Side-chain chemistry at the interface between a minibinder and a VapC toxin

A surface that mixes nonpolar and charged side chains poses a double problem: a binder must cover the former while replacing any water it strips from the latter with polar partners. Such a site, largely helical and edged by loops, was studied on a type II toxin-antitoxin system VapC family toxin from Alphaproteobacteria. All structures and binding effects were predicted rather than measured, and may be mistaken.

Target sequence: MRRASNAEGVPAPLVLLDTNVIVAALAEAHEHHRPSLALFAAEPPLNMAVAAHCYAEAFTTLTRRGLSVPFQWPPGEAWAALESVASVTRLVGLSPAQSFEAVRDFSASGQIGARIYDHMIGRAASACGAKILVTWNIGHFPRLGDGLEARTPIEVLAA

Starting 86-residue minibinder: MKNLLKFIKNLVKGSGFSKESKEILKDFEELKKEHPDKKFSDRGLVYLLMGPYFSKKPMTKEEEKLYEEKGNDAFFELIKEKRKKK

Folding the sequences together gives this model.
Amino acid sequence: MRRASNAEGVPAPLVLLDTNVIVAALAEAHEHHRPSLALFAAEPPLNMAVAAHCYAEAFTTLTRRGLSVPFQWPPGEAWAALESVASVTRLVGLSPAQSFEAVRDFSASGQIGARIYDHMIGRAASACGAKILVTWNIGHFPRLGDGLEARTPIEVLAA
Amino acid sequence: MKNLLKFIKNLVKGSGFSKESKEILKDFEELKKEHPDKKFSDRGLVYLLMGPYFSKKPMTKEEEKLYEEKGNDAFFELIKEKRKKK
């Protein structure tokens, strides 16, 4: 009989973090701060990935005026926080061809505007083999295809 | 392990965390030095920073359950006592 490692030695499923989870984890004042930060302290540890373009989105959010959280962080401090996230997560991303194809495929959906960035995050999750896309905006991801689902940080931590 | 503590320390030093949270981190480090024979959980520090004693936001029921199940640590009482003495 193999040791318990068959069940417990299997690597944790890969989860991909949406930008809003990252921003919430970094800011104590954010309404979703606690469960977002708790992902990083999960036991057993989660196998977390972040798409490269989400760092640019997070940087934008952290350095601009916020409605409910008083961001406008100095650029160097925003980068330091994001670098810290990168140090404990896996960096993933779409290739140039995949990014270009994502725009084409999105054009067929009838959706417009900034929803394309949600589409790109979902494609990045698929491309890296993630089983869960972790987000506070569940309604932005109504169907992600077999084997990939959207869950909130609370839902991830409760499992 | 070492990565979680380093991660949290880097975050707490920056713009996203209050002066009180910075003081809690300082007290945590001092307490570790004062009790070299005890193990202090890096996870415990994360849950302390989220706790009701140092956050102005009330916890939701889901957050409270998470805190009770994952963040309950005797370290918490030690740091409360240390802060009283300051």
């Amino acid at each position: 009989m193999r040791r318990a490692s068959n069940a417990e030695g299997v690597p944790a499923p890969l989860v991909l973090l949406d930008t809003n989870v990252i921003v919430a984890a970094l800011a104590e004042a954010h309404e979703h701060h606690r469960p977002s930060l708790a992902l990083f302290a999960a036991e057993p540890p989660l196998n977390m990935a972040v798409a490269a373009h989400c760092y640019a989105e997070a940087f934008t959010t952290l350095t601009r005026r916020g409605l409910s959280v008083p961001f406008q962080w100095p650029p160097g401090e925003a980068w330091a926080a994001l670098e810290s996230v990168a140090s404990v997560t896996r960096l993933v991303g779409l290739s140039p061809a995949q990014s270009f194809e994502a725009v084409r495929d999105f054009s067929a959906s009838g959706q417009i505007g900034a929803r394309i960035y949600d589409h790109m995050i979902g494609r990045a999750a698929s491309a890296c083999g993630a089983k869960i896309l972790v987000t506070w905006n569940i309604g932005h991801f109504p169907r992600l295809g077999d084997g990939l689902e959207a869950r909130t940080p609370i839902e991830v931590l409760a499992a | 392990m070492k990565n979680l503590l380093k991660f949290i320390k880097n975050l707490v030093k920056g713009s996203g965390f209050s002066k009180e949270s910075k003081e809690i981190l300082k007290d945590f480090e001092e307490l570790k030095k004062e009790h070299p024979d005890k193990k202090f959980s890096d996870r415990g520090l994360v849950y302390l920073l989220m706790g009701p004693y140092f956050s102005k936001k009330p916890m939701t029921k889901e957050e409270e359950k998470l805190y009770e199940e994952k963040g309950n640590d005797a370290f918490f009482e030690l740091i409360k006592e240390k802060r009283k003495k300051k």

Each round made swaps in the binder and compared the result with the reference, the best design up to that point.

1. With F17L and S21M in place, the binder was predicted to bind far worse. Its Phe17 had rested against target Glu28 and His33, and its Ser21 had hydrogen-bonded to Glu28, a bond methionine cannot replace. No reliable binding arrangement emerged, and the starting design remained the reference.

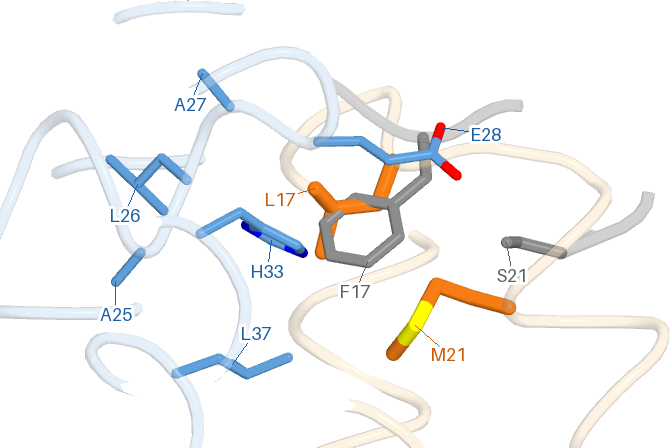
F17L and S21M near target Leu26, Glu28, His33 and Leu37, with old side chains gray, new ones orange and target residues blue. Dashes in these pictures mark polar contacts in a single prediction; the text goes by what most predictions agree on, which may be fewer bonds.

2. With S15P and M50I, predicted affinity rose, and both swaps were carried forward. Pro15 gave up serine's hydrogen bonds to target Glu77 but lay against it and Trp73. Ile50 kept methionine's contacts with target Arg34 and Ala38, while binder Phe17 newly reached target Leu37. Proline may have stiffened its loop, though neither swap was tested alone.

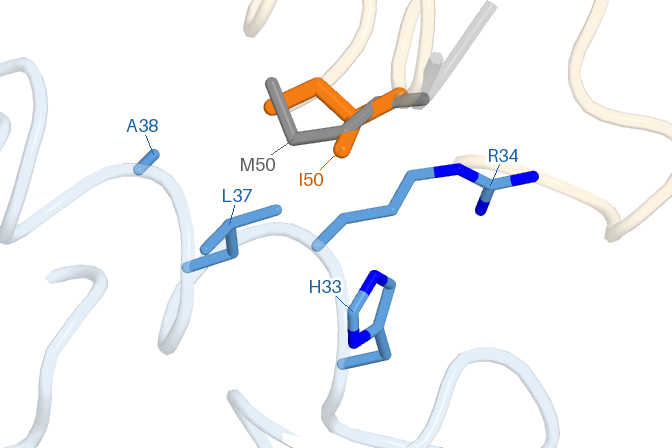
M50I beside target His33, Arg34, Leu37 and Ala38.

3. When F7Y and N10W were introduced, modelled affinity fell sharply, and both were discarded. Binder Phe7 had nestled among target Phe40, Ser84, Val85 and Val88, while Asn10 grazed target Ser84. The added hydroxyl and bulky indole may have crowded this surface, but no dependable complex was obtained.

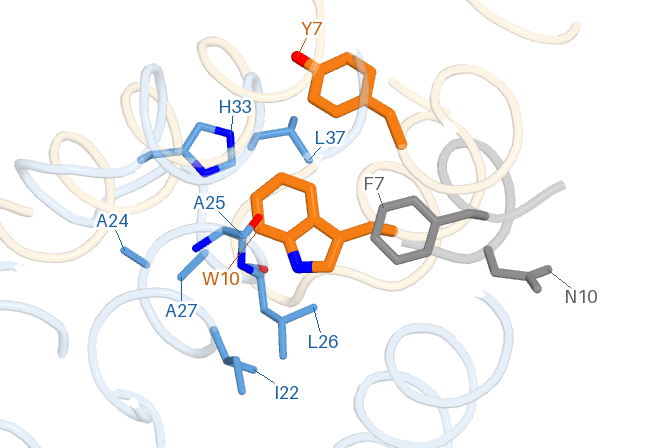
F7Y and N10W, laid onto the earlier design's pose, near target Ala25, Leu26, His33 and Leu37.

4. Binding was computed for L4M and E63D, which weakened it, so the reference stood. Binder Leu4 had touched target Phe40 and Ala41, whereas Met4 reached only Phe40. Both Glu63 and the shorter Asp63 merely brushed the target around Pro35. The lost nonpolar contact may have contributed.

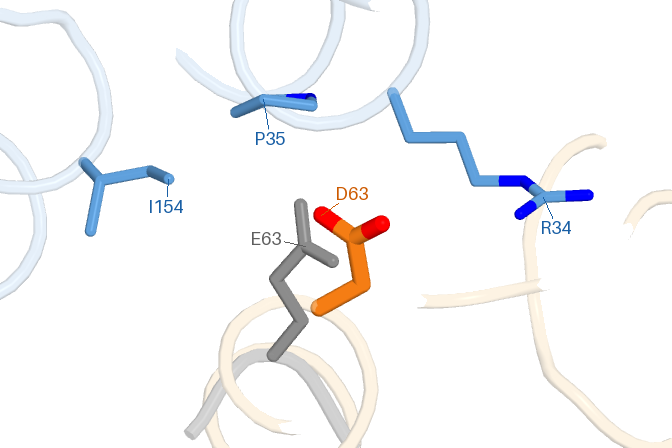
E63D beside target Arg34, Pro35 and Ile154.

5. Carrying F7M, I50T, E62R and E63T, the binder was expected to bind worse, and the set was dropped. Met7 missed target Val85, which the phenyl ring had covered, and Thr50 lost the backbone hydrogen bond to target Arg34. Binder positions 62 and 63 lost their faint contacts, leaving several possible causes.

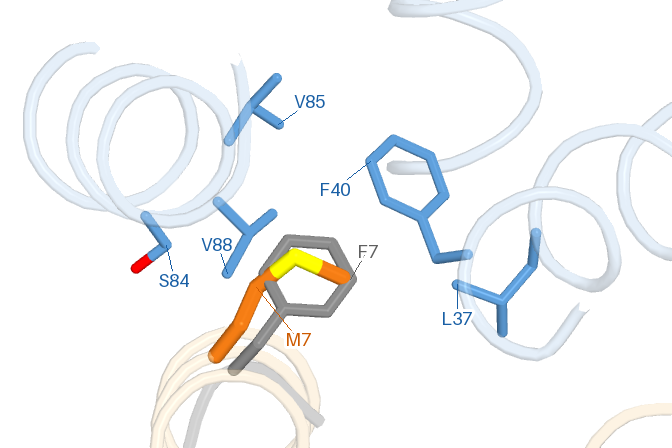
F7M among target Phe40, Ser84, Val85 and Val88.

6. With Y67I and A74E, computed affinity increased, giving a new reference. Ile67 lay against target Arg34 as tyrosine had, and binder position 74 made no lasting target contact with either side chain. The contacts did not explain the gain.

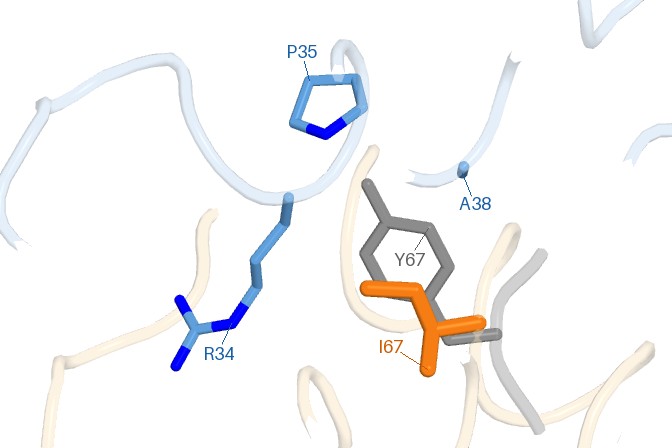
Y67I near target Arg34, Pro35 and Ala38.

7. When L11F and Y47P were put into the binder, predicted affinity dropped steeply, and neither was kept. Phe11 extended leucine's contact with target Leu26 to Leu37, Ser84 and Val85, but binder Phe7 lost Val85, suggesting competition for space. Pro47 abandoned tyrosine's light touch on target Ala38 and Ala41 and, lacking an amide hydrogen, may have disturbed the binder's third helix.

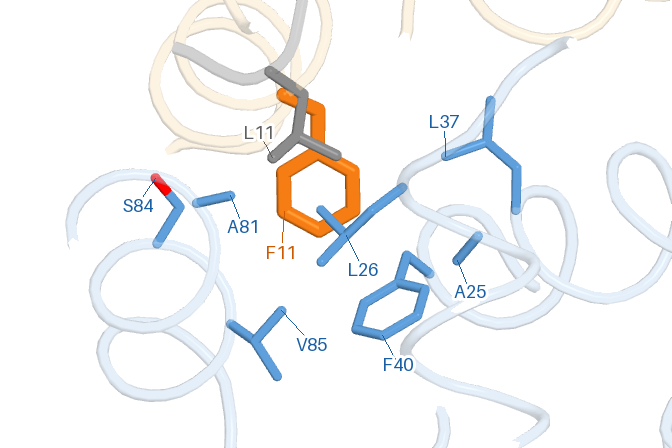
L11F among target Leu26, Leu37, Ser84 and Val85.

8. Binding was modelled for G16R and I67D, which harmed it greatly, and both were rejected. Arg16 met target Trp73 and formed a salt bridge with Glu77, but glycine's backbone hydrogen bond to target Glu28 disappeared. Binder Pro15 and Phe17 also lost contacts, so the loop may have needed glycine's conformational freedom. Asp67 lost contact with target Arg34 despite their opposite charges.

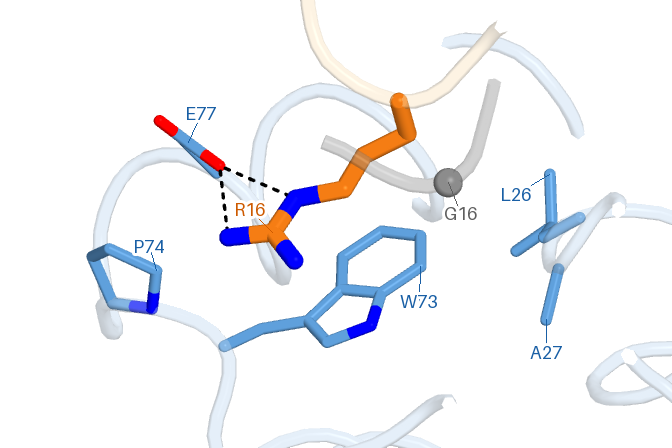
G16R near target Leu26, Trp73 and Glu77.

9. With L11W, S21D, V46Y and I50W in place, the binder was predicted to bind much worse, and the reference stayed. No credible complex was found. Large rings had replaced aliphatic side chains touching target Leu26, Leu37, Ala41 and Arg34, and Asp21 put a negative charge where serine had bonded to target Glu28. Crowding and repulsion were both plausible.

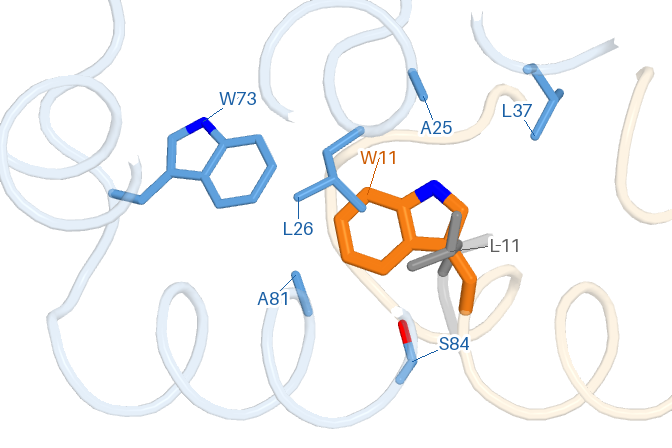
L11W near target Leu26, Leu37, Trp73 and Ala81.

10. With F7L, P15I, K57Y and M59H, expected affinity fell markedly, and none was retained. Leu7, like methionine earlier, missed target Val85. Ile15, Tyr57 and His59 formed new hydrogen bonds to target Glu77, Glu28 and Arg34, respectively. However, lysine's bond to the target His30 backbone vanished, as did the salt bridge that binder Glu63 made to target Arg34 in the reference. The new bonds apparently did not compensate.

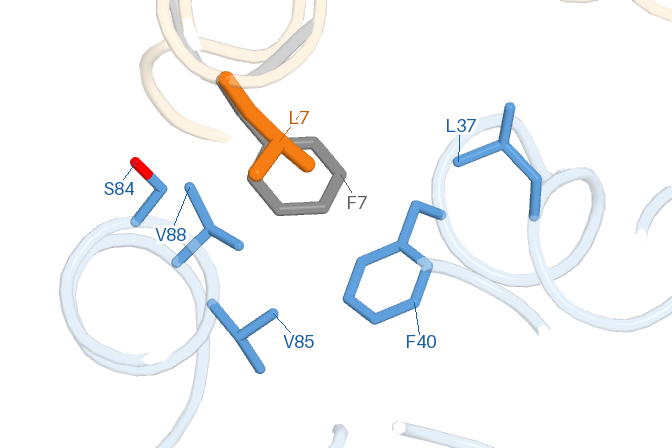
F7L among target Phe40, Ser84, Val85 and Val88.

11. When F7Y, I50L, M59I and K70L were introduced, modelled affinity declined greatly, leaving the reference unchanged. Tyr7 kept all of phenylalanine's partners, so it could fit here, although its hydroxyl may have been costly to bury. Ile59 still touched target Arg34, and Leu70 gained target Ala41. Leu50 lost the backbone hydrogen bond to Arg34, but no single cause could be isolated.

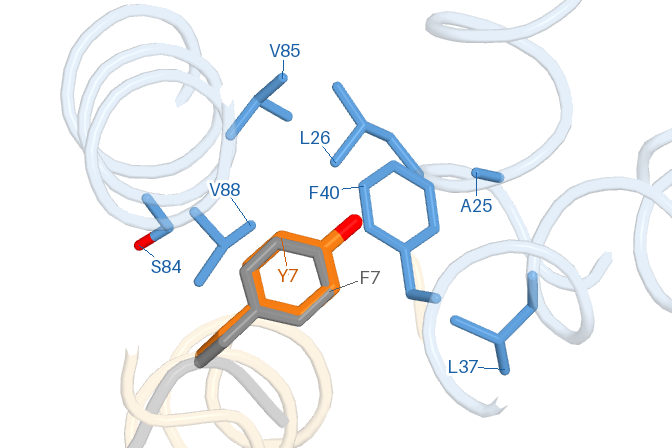
F7Y among target Phe40, Ser84, Val85 and Val88.

12. Binding was computed for L11I, G14S, F54L and F75L, which strengthened it, and all entered the reference. Ile11 stayed on target Leu26, while Ser14 reached target Trp73 where glycine had only skimmed Glu77. Binder positions 54 and 75 remained off the interface. Binder Phe17, Tyr47 and Ile50 gained target Leu26, Ala38 and Leu37, respectively, suggesting a closer nonpolar fit.

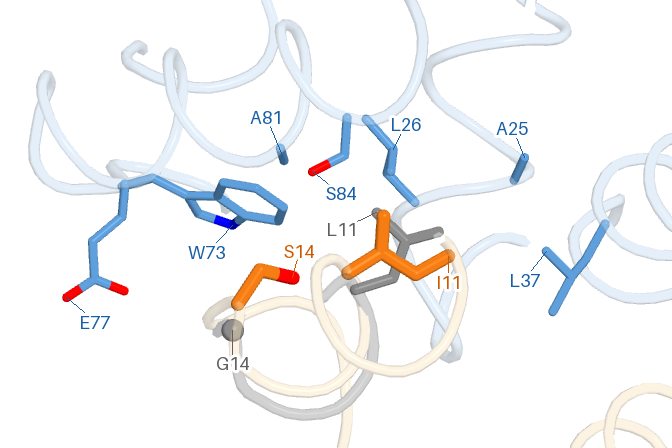
L11I and G14S near target Leu26, Trp73 and Glu77.

13. Carrying F40L and K57P, the binder was expected to bind about as well, and the reference was retained. Binder position 40 had no lasting target contact before or after. Pro57 preserved lysine's backbone hydrogen bond to target Arg34, which needed no particular side chain, although binder Ser55 and Pro58 lost their bonds to that arginine.

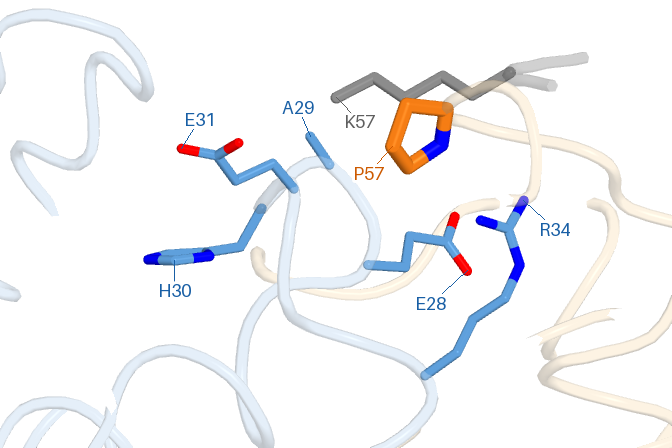
K57P near target His30, Glu31 and Arg34.

14. With F7K, I50F, K57N and L78H, predicted affinity fell a long way, and the swaps were discarded. No trustworthy complex emerged. Lys7 brought a charge to the position facing target Phe40, Val85 and Val88, a likely penalty. Binder positions 50 and 57 had both bonded to target Arg34 and could also have mattered, while Leu78 had lain off the interface.

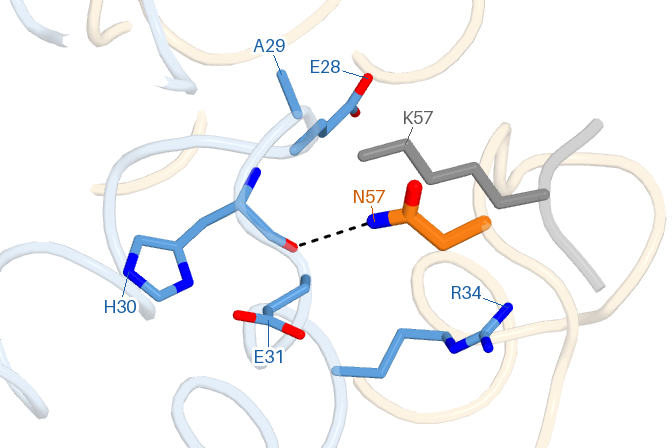
K57N near target His30, Glu31 and Arg34.

15. When K39P and L48A were put into the binder, computed affinity held roughly level, and neither was adopted. Neither position touched the target steadily, before or after. Binder Arg43 lost its hydrogen bond to the target Ala42 backbone at no evident cost.

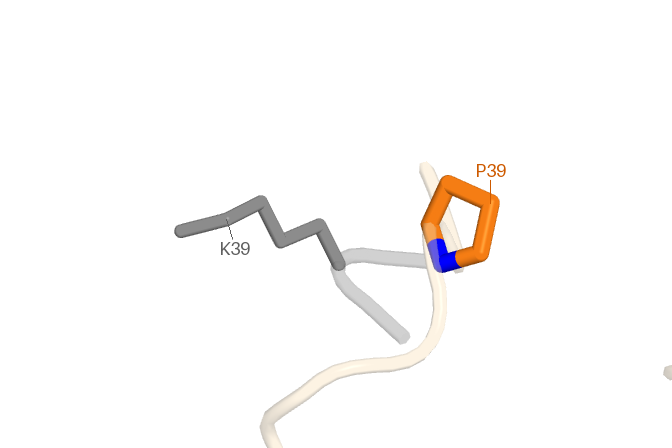
K39P, with no target residue close enough to be drawn.

16. Binding was modelled for R43G and I50L, which weakened it severely, so both were dropped. Binder Arg43 had formed a salt bridge with target Glu43 and hydrogen bonds to the Ala41 and Ala42 backbone, whereas glycine only brushed Ala41. Leu50 kept isoleucine's contacts and added target Ala38. Losing arginine was the likelier cause, although Leu50 had also featured in round 11.

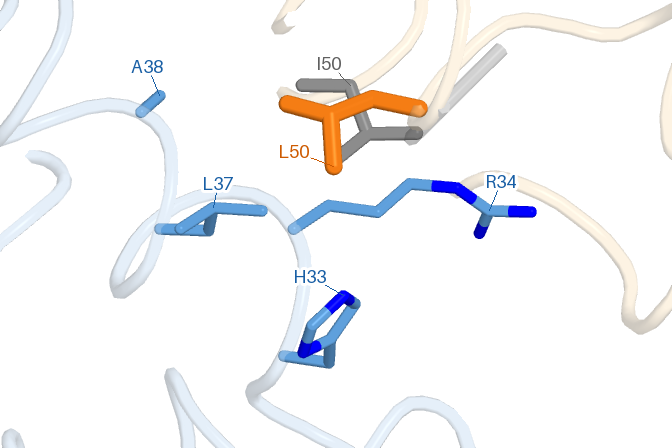
I50L beside target Arg34, Leu37 and Ala38.

17. With L4Y, Y47Q, S55Q and E63L in place, the binder was predicted to bind far worse, and none was kept. Tyr4 left target Ala41 for Phe40 and Val88, apparently displacing binder Met1, and Gln47 lost target Ala38. Gln55 and Leu63 still touched target Arg34, but without serine's hydrogen bond or glutamate's salt bridge.

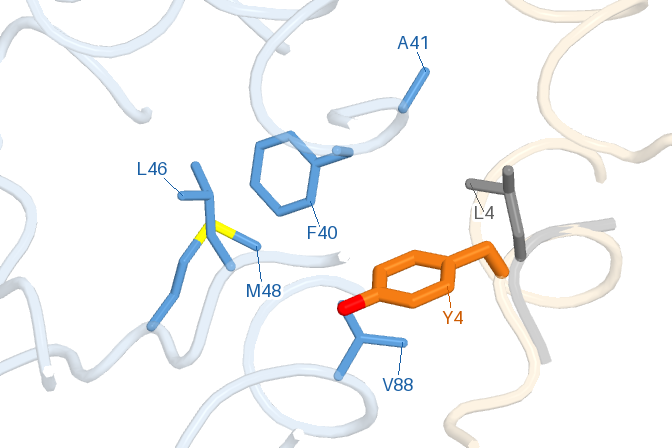
L4Y near target Phe40, Ala41 and Val88.

The best design was the reference from round 12, carrying L11I, G14S, S15P, M50I, F54L, Y67I, A74E and F75L. It was predicted to bind far better than the starting design, through a confidently modelled interface.

Final sequence: MKNLLKFIKNIVKSPGFSKESKEILKDFEELKKEHPDKKFSDRGLVYLLIGPYLSKKPMTKEEEKLIEEKGNDELFELIKEKRKKK

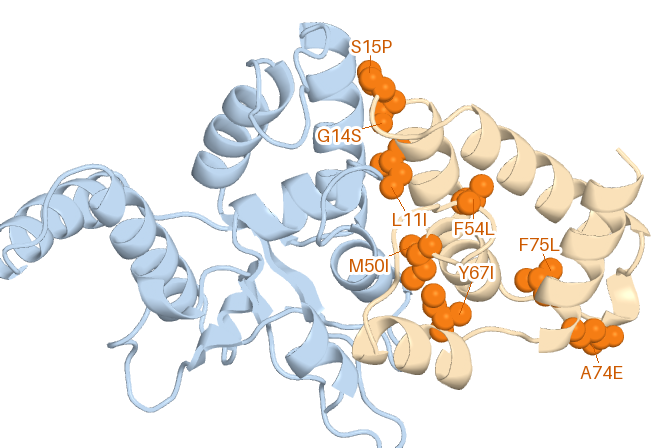
The final complex, with the target pale blue, the binder pale orange and side chains differing from the start as orange spheres.

Because swaps always came in groups, preferences at single positions remained inferences. On the target's nonpolar surface, the predictions favored binder Phe7 against Phe40, Val85 and Val88, and binder Phe17 against Leu26, His33 and Leu37. Moderate aliphatic side chains suited binder positions 4, 11, 46 and 50, facing target Ala41, Leu26 and Leu37, while binder Ser14 and Pro15 covered target Trp73.

For the target's charges, the predictions favored specific partners. Target Glu28 was held by the binder's Gly16 backbone, Ser18 and Ser21, and target Glu43 by binder Arg43. Target Arg34 was met by binder Glu63 and by backbone groups at positions 50 and 57. The modelled results argued against large rings at binder positions 4, 11 and 50, replacing Phe7 or Gly16, placing proline at 47, and removing these polar partners, even where a variant gained contacts elsewhere.